Biochemist: The target is a ubiquitin-like domain-containing protein from Archaea.

Target sequence: MPFRVKVRNAESGSTVDMELEQENTVEEIIEGAAGYWEKDAGAYVIRRGKKLLRGQQTVSEAGIQNNDELELIPDPEGGFSGPPY

Starting binder sequence: SRYRAFAINARPPGGKARYYNAAYDKESGLLYLFDLKGNLVKKYDLGITSDDYSDVIKEIRKAMKGFSLLIAIEEDKDRVEAIVSLAERARAQ

Predicted structure:
């Protein structure tokens, strides 16, 4: 059963509404949102409240619910071999 | 307003996802699908007159069955205007 979430680009503050199905995966949300804002999906994750979400889990398995606000943020574990700040 | 705008990430079975911009024209019932360069890729006749986003998205999923779709509703004014401009050009041809 389809439902809607709002995805916020944490770097710009812009938002986009996405209509999801229960079988959609977190990876698909990241790909769609990153593509929407012309970003490299591999560099980003979804934040839902205090949780970071990534990978092939479904929106149902991740606990994503209708009217949730999700954030597309840079992956704090991604990128460089040096220490994060 | 005449159009409803979308961004669609579409992945075929076993294939690579492609990103499209789309405009639904509620007067004609046509969905115009554009690549990121602004080229018209395909027109779908959705066969509806509703301007409700959920109704339109339901018909988009039917028209593009066989793909794994993630459909974003375009709300950014500049992006909507750009997509509508592409659709107006396509309709005039």
């Amino acid at each position: 059963m389809p439902f809607r979430v709002k995805v916020r680009n944490a770097e710009s503050g812009s938002t986009v509404d996405m209509e999801l199905e229960q079988e959609n995966t977190v990876e698909e949300i990241i790909e769609g949102a990153a593509g929407y804002w012309e970003k490299d999906a591999g560099a980003y994750v979804i934040r839902r409240g205090k949780k970071l979400l990534r990978g092939q889990q479904t929106v149902s398995e991740a606990g994503i619910q209708n009217n949730d606000e999700l954030e597309l943020i840079p992956d704090p574990e991604g990128g460089f071999s040096g220490p994060p700040y | 307003s005449r159009y409803r705008a979308f961004a669609i990430n579409a992945r075929p079975p076993g294939g690579k996802a492609r990103y499209y911009n789309a405009a639904y024209d509620k007067e004609s019932g046509l969905l115009y699908l554009f690549d990121l360069k602004g080229n018209l890729v395909k027109k779908y006749d959705l066969g509806i007159t509703s301007d409700d986003y959920s109704d339109v998205i339901k018909e988009i999923r039917k028209a593009m069955k066989g793909f794994s779709l993630l459909i974003a509703i375009e709300e950014d004014k500049d992006r909507v205007e750009a997509i509508v401009s592409l659709a107006e050009r396509a309709r005039a041809q």

All structures and binding effects here are predicted from modelled interfaces, not measured.

What happens with D76I, in a binder loop?

Structural biologist: It is predicted to be severely damaging. The binder's Asp76 has no steady contact with the target, yet with isoleucine there the binder cannot be placed reliably. The contacts don't explain this, though aspartate may help shape the loop.

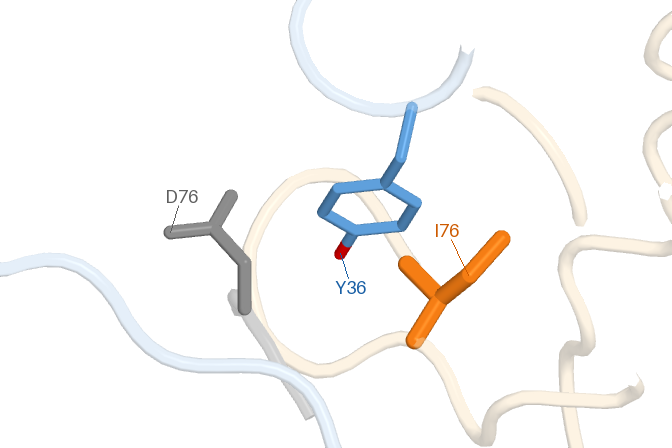
D76I near target Tyr36, with the variant laid onto the earlier pose, the old side chain gray, the new one orange and the target blue. Dashes in these pictures mark polar contacts in a single prediction; the text follows the consensus of the predictions, so the two can differ.

Biochemist: And R79F, in the binder's second helix?

Structural biologist: That change is predicted to be damaging. Arg79 lies against the target's Tyr36 and hydrogen-bonds to it, while the variant's binding position is uncertain. Phenylalanine offers a surface for packing, but its ring cannot supply that bond, which may matter here.

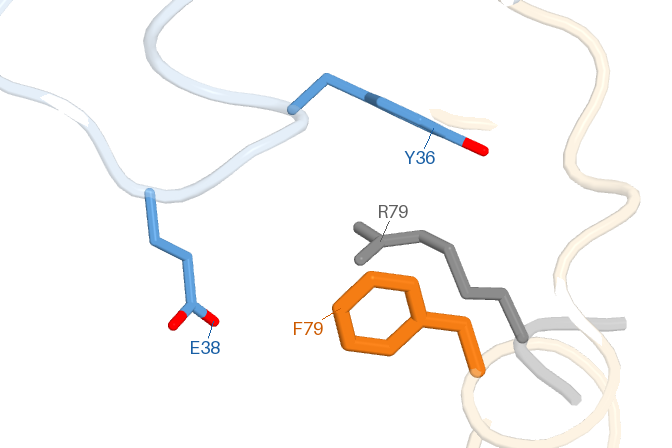
R79F beside target Tyr36 and Glu38.

Biochemist: How does L70H fare, on the binder's fifth strand?

Structural biologist: The predicted effect is very damaging. Leu70 nestles against the target's Met18, Leu20 and Gly32, and with histidine no dependable arrangement emerges. A rigid, polar ring probably suits this largely nonpolar patch poorly.

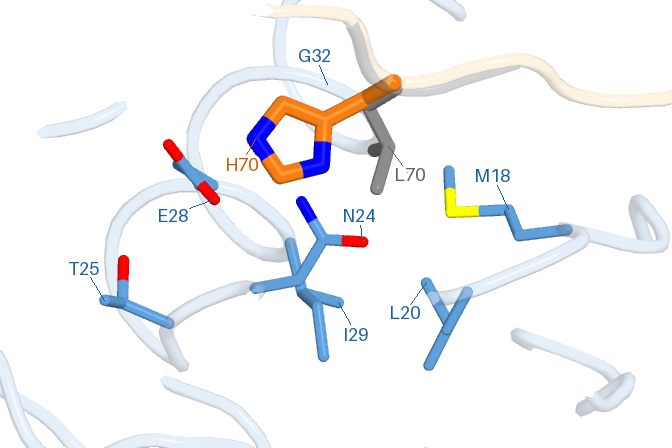
L70H laid onto the earlier pose, among target residues including Met18, Leu20 and Gly32.

Biochemist: What about R61N, in the binder's first helix?

Structural biologist: It is predicted to be highly damaging. Arg61 hydrogen-bonds to the backbone of the target's Glu19 and rests against its Glu21, forming a salt bridge. Asparagine is shorter and neutral, so it probably cannot do the same, although the modelled complex is too uncertain to show its contacts.

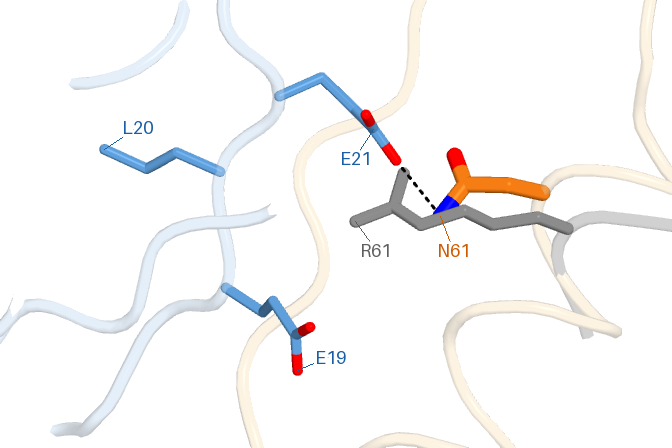
R61N with target Glu19, Leu20 and Glu21.

Biochemist: Back on the fifth strand, what does L70F do?

Structural biologist: Severe damage is predicted. Leucine's fit against the target's Met18, Leu20 and Gly32 gives way to an unreliable placement of the binder. Phenylalanine is also hydrophobic, so the likely trouble is its size or flat shape.

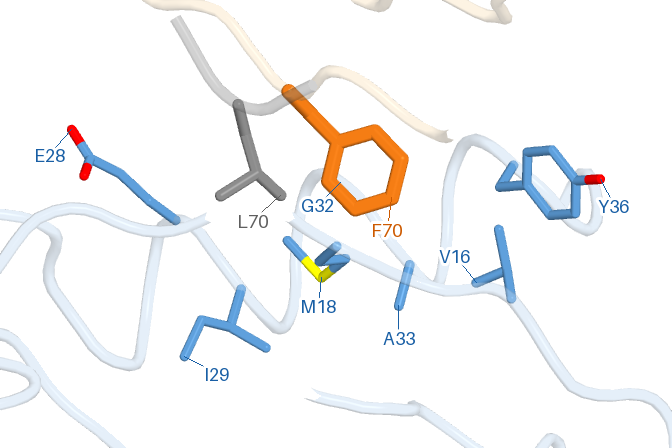
L70F among target residues including Met18, Ile29 and Gly32.

Biochemist: And Y19F, on the binder's second strand?

Structural biologist: This is predicted to be strongly advantageous, and it becomes the best design so far. The binder's Tyr19 sits against the target's Gly35 and Tyr36 and hydrogen-bonds to the Tyr36 backbone. Phe19 keeps the packing without the bond, while binder Ser54 gains a hydrogen bond to target Glu19. The ring seems to be the useful part, and the hydroxyl's bond may not repay the cost of taking it out of water.

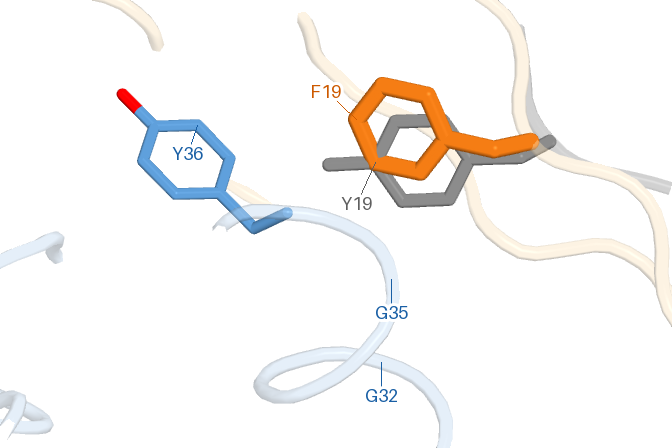
Y19F beside target Gly32, Gly35 and Tyr36.

Biochemist: With Phe19 carried forward, what is the effect of R61N?

Structural biologist: It is again predicted to be highly damaging. Arg61 still engages the target's Glu19 backbone and Glu21, and asparagine leaves the binder without a trustworthy placement. Phe19 apparently cannot make up for arginine's reach and charge.

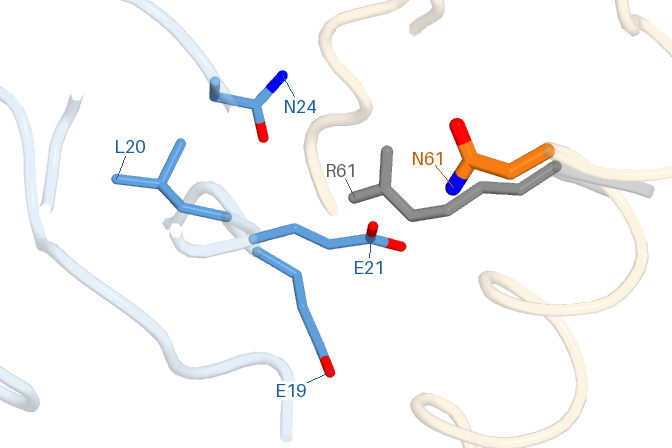
R61N near target Glu19, Leu20, Glu21 and Asn24.

Biochemist: What comes of A7L, on the binder's first strand?

Structural biologist: A damaging effect is predicted. Like Ala7, Leu7 touches the target's Tyr36. Binder Phe19 gains contact with target Gly32, and binder Arg79 bonds to the Tyr36 backbone, but the binder's Asn9 and Leu70 both lose Gly32. The added bulk seems to rearrange its neighbours without reaching a new partner itself.

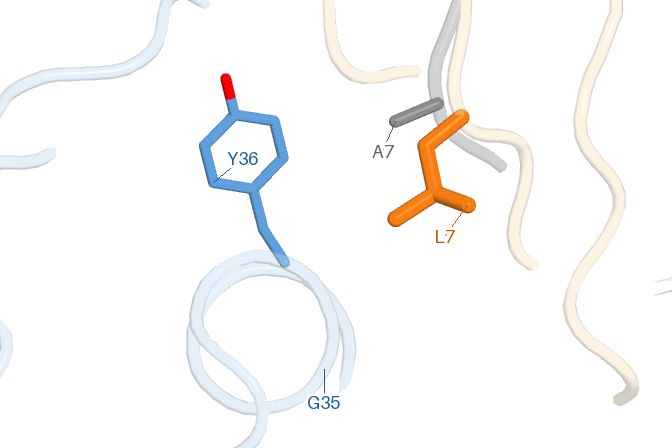
A7L next to target Gly35 and Tyr36.

Biochemist: How about L69Y, on the fifth strand?

Structural biologist: It is predicted to be very damaging. The binder's Leu69 makes a backbone hydrogen bond to target Asn24. Tyr69 instead lies against the target's Met18, Leu20, Glu28 and Gly32, and the binder shifts. Its Ser68 now bonds to Asn24 and its Leu70 pairs with target Glu19, but its Ala7, Asn9 and Phe19 lose their respective contacts with target Tyr36, Gly32 and Gly35. Tyrosine appears to take over Leu70's patch at the expense of the hold on the target's helix.

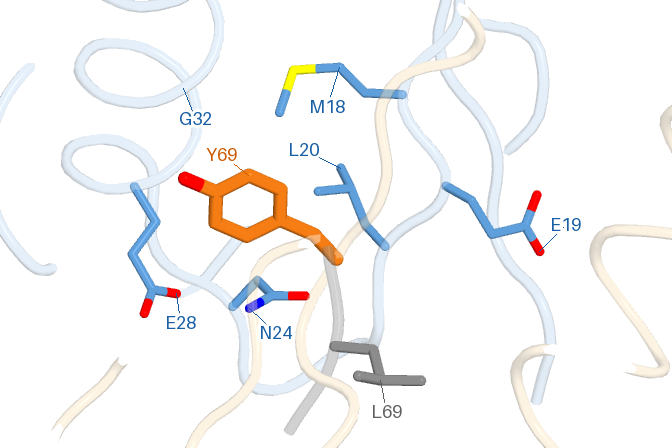
L69Y with the old binder laid onto the new pose, near target Met18, Leu20, Asn24, Glu28 and Gly32.

Biochemist: What does A7F do on the first strand?

Structural biologist: The change is predicted to be highly advantageous, and it joins Y19F in the best design so far. Where Ala7 reaches only the target's Tyr36, Phe7 also covers Gly32 and Gly35. Glycines have no side chains, so they leave a shallow surface on the helix that probably suits a flat ring. Binder Leu70 loses Gly32, but binder Asn9 gains a hydrogen bond to the target's Glu28 backbone. The binder's Arg11 also adds a salt bridge to target Glu27, and its Ser54 meets target Pro2.

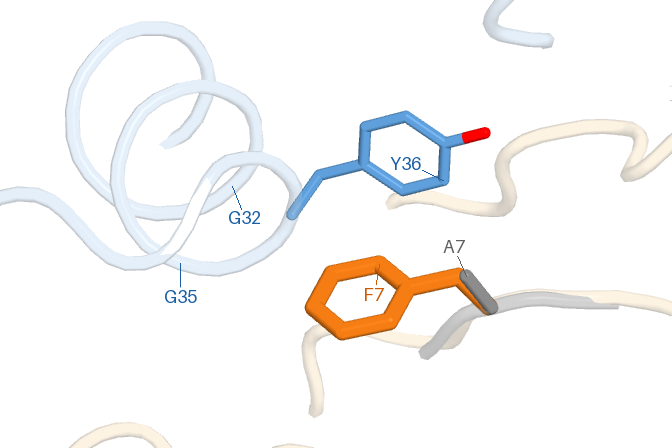
A7F with target Gly32, Gly35 and Tyr36.

Biochemist: With both phenylalanines in place, what about E74I, in a binder loop?

Structural biologist: It is predicted to be tolerated, with essentially no difference, so Glu74 stays. Glutamate touches and hydrogen-bonds to the target's Tyr36, while isoleucine keeps only the packing. A close approach of like charges, binder Glu75 and target Asp17, also disappears. Either the bond matters little or these effects offset each other.

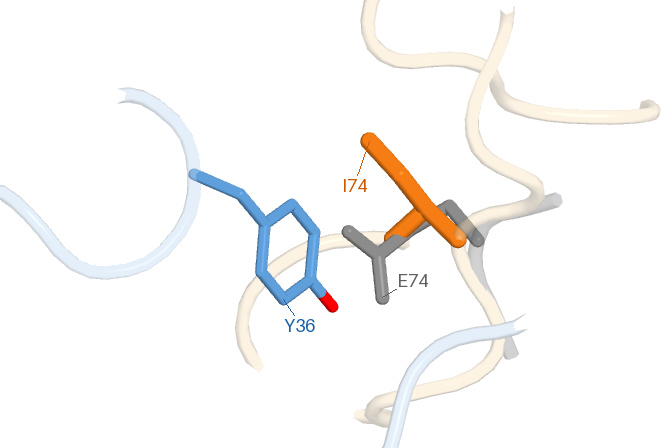
E74I beside target Tyr36.

Biochemist: And R79L, in the second helix?

Structural biologist: That is predicted to be severely damaging. The binder's Arg79 now rests on target Tyr36 and bonds to its backbone, whereas Leu79 only grazes that residue. Binder Ser54 also loses target Pro2. Leucine probably lacks both the length and the polar tip this position needs.

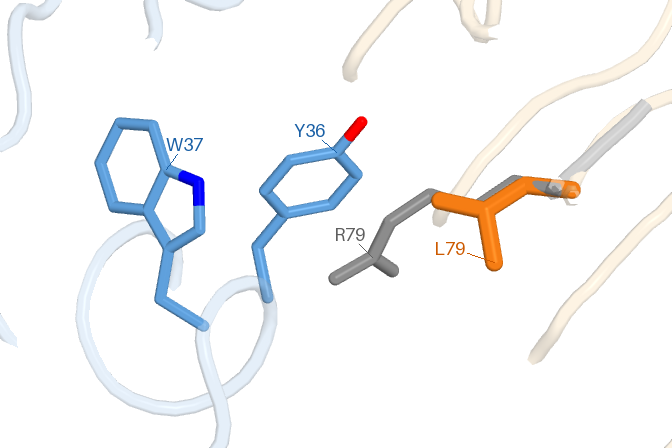
R79L near target Tyr36 and Trp37.

Biochemist: What about R79P at the same position?

Structural biologist: Here too the prediction is very damaging. Pro79 has no lasting target contact, so arginine's hold on target Tyr36 is gone. Binder Ala72 picks up target Met18, but binder Phe7 loses target Gly32, and the salt bridge from binder Arg11 to target Glu27 breaks. Proline may also disturb the local backbone, since it cannot donate a hydrogen bond.

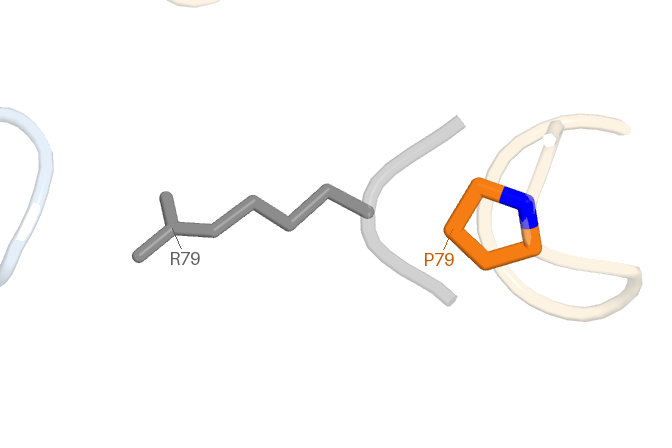
R79P with the old binder laid onto the new pose and no target residue close enough to draw.

Biochemist: How does I71S, on the fifth strand, turn out?

Structural biologist: It is predicted to be strongly damaging. The binder's Ile71 pairs backbone to backbone with target Glu19, while Ser71 merely brushes the target's Val16, Asp17 and Met18. New contacts appear, including binder Tyr53 with target Arg4, but the binder's Phe7, Asn9 and Ser54 lose their respective links to target Gly32, Glu28 and Pro2. Serine has the same backbone atoms, so the effect is presumably indirect: isoleucine's branched side chain favors a strand and may hold this one in position.

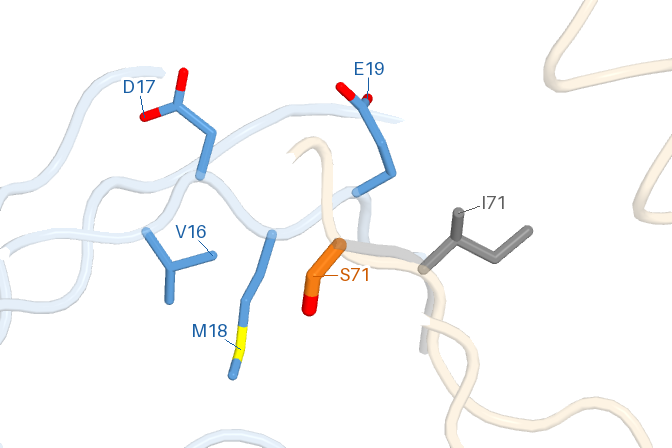
I71S alongside target Val16, Asp17, Met18 and Glu19.

Biochemist: What happens with F7R, on the first strand?

Structural biologist: The variant is predicted to be damaging. Arg7 keeps contact with the target's Tyr36 and hydrogen-bonds to its Gly35 backbone, but no longer covers Gly32. Binder Ile73 gains packing with target Asp17, while binder Asn9 loses target Glu28 and Gly32, and binder Arg11 loses target Glu27. The new bond seems a poor exchange for the ring's broad fit.

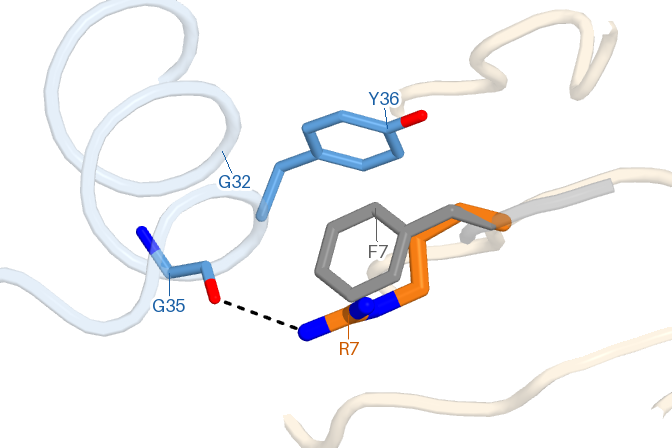
F7R next to target Gly32, Gly35 and Tyr36.

Biochemist: And R61N, now that the binder has both Phe7 and Phe19?

Structural biologist: It is predicted to be damaging, though less so than before. Asn61 makes no stable target contact, giving up arginine's bond to the target's Glu19 backbone and its salt bridge with Glu21. The packing around Phe7 may cushion the loss.

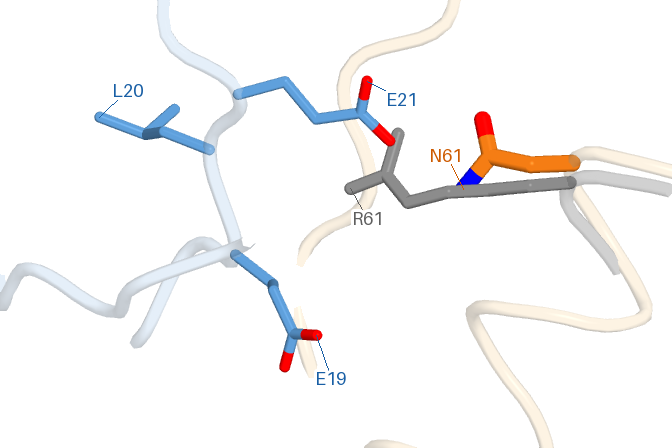
R61N beside target Glu19, Leu20 and Glu21.

Biochemist: What is the outcome of F7I?

Structural biologist: A severely damaging effect is predicted. Ile7 touches the target's Tyr36 but neither Gly32 nor Gly35. The binder's Phe19 picks up Gly32 and its Ile73 packs against target Asp17, yet its Asn9 and Arg11 lose the same contacts as with F7R. Together with A7L, this suggests that a branched hydrophobic side chain cannot stand in for a flat ring here.

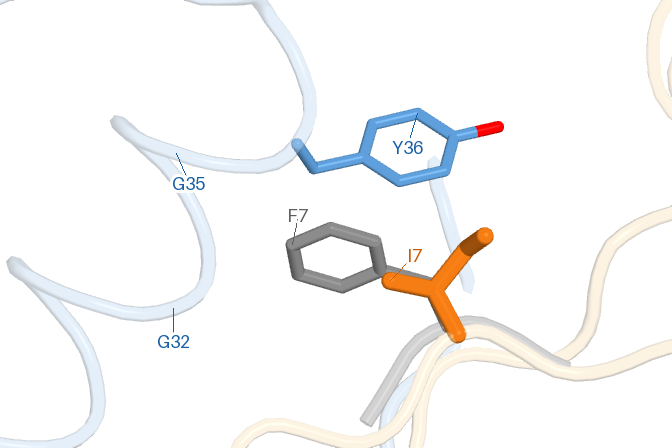
F7I with target Gly32, Gly35 and Tyr36.

Biochemist: How about L70V, on the fifth strand?

Structural biologist: It is predicted to be advantageous and is carried forward. At this stage the binder's Leu70 contacts the target's Met18, Leu20, Glu28 and Ile29. Val70 exchanges Ile29 for Asn24 and keeps the others, while binder Ala72 gains contact with Met18. Valine is smaller, still nonpolar and well suited to strands, so it may let this strand settle more snugly against the target.

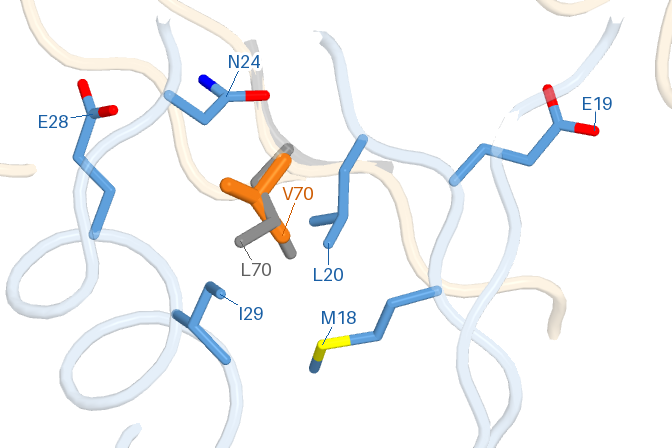
L70V among target residues including Met18, Leu20, Asn24, Glu28 and Ile29.

Biochemist: Which design is best overall?

Structural biologist: The one with A7F+Y19F+L70V. Together these changes are predicted to be strongly advantageous over the start, and the interface is modelled with confidence.

Its sequence is: SRYRAFFINARPPGGKARFYNAAYDKESGLLYLFDLKGNLVKKYDLGITSDDYSDVIKEIRKAMKGFSLVIAIEEDKDRVEAIVSLAERARAQ

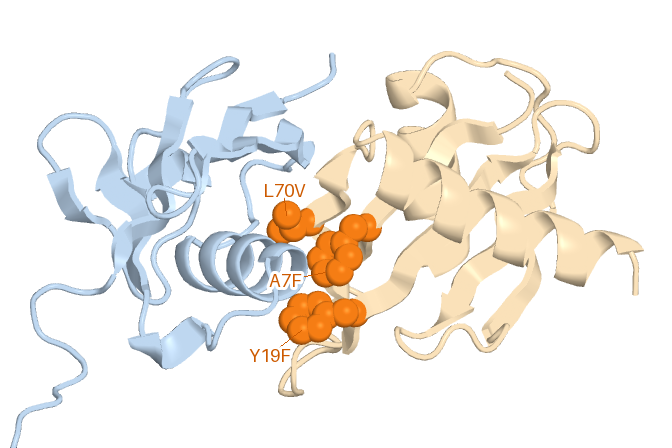
The whole final complex, with the target pale blue, the binder pale orange and the side chains that differ from the start as orange spheres.

Biochemist: So what does this target want from a binder?

Structural biologist: The predictions favor flat, nonpolar rings against the target's helix around Gly32, Gly35 and Tyr36. Phenylalanine does best among the residues tried at binder positions 7 and 19. Nearby, the binder's Asn9 and Arg11 add polar contacts, though neither is varied.

Along the target's strand, they favor backbone pairing from binder Ile71 and Ile73 to target Glu19 and Asp17. Binder position 70 suits a compact hydrophobic residue, such as valine, against target Met18 and Leu20. Arginine is preferred at binder position 61, where it reaches the target's Glu19 backbone and Glu21, and at 79, where it both packs against and bonds to target Tyr36. Binder position 74 accepts either glutamate or isoleucine.

On the binder, the predictions argue against rings at 70, tyrosine at 69, serine at 71, and leucine, isoleucine or arginine at 7. They also disfavor giving up Arg61 or Arg79, or replacing Asp76 with isoleucine, even though that aspartate has no steady contact with the target.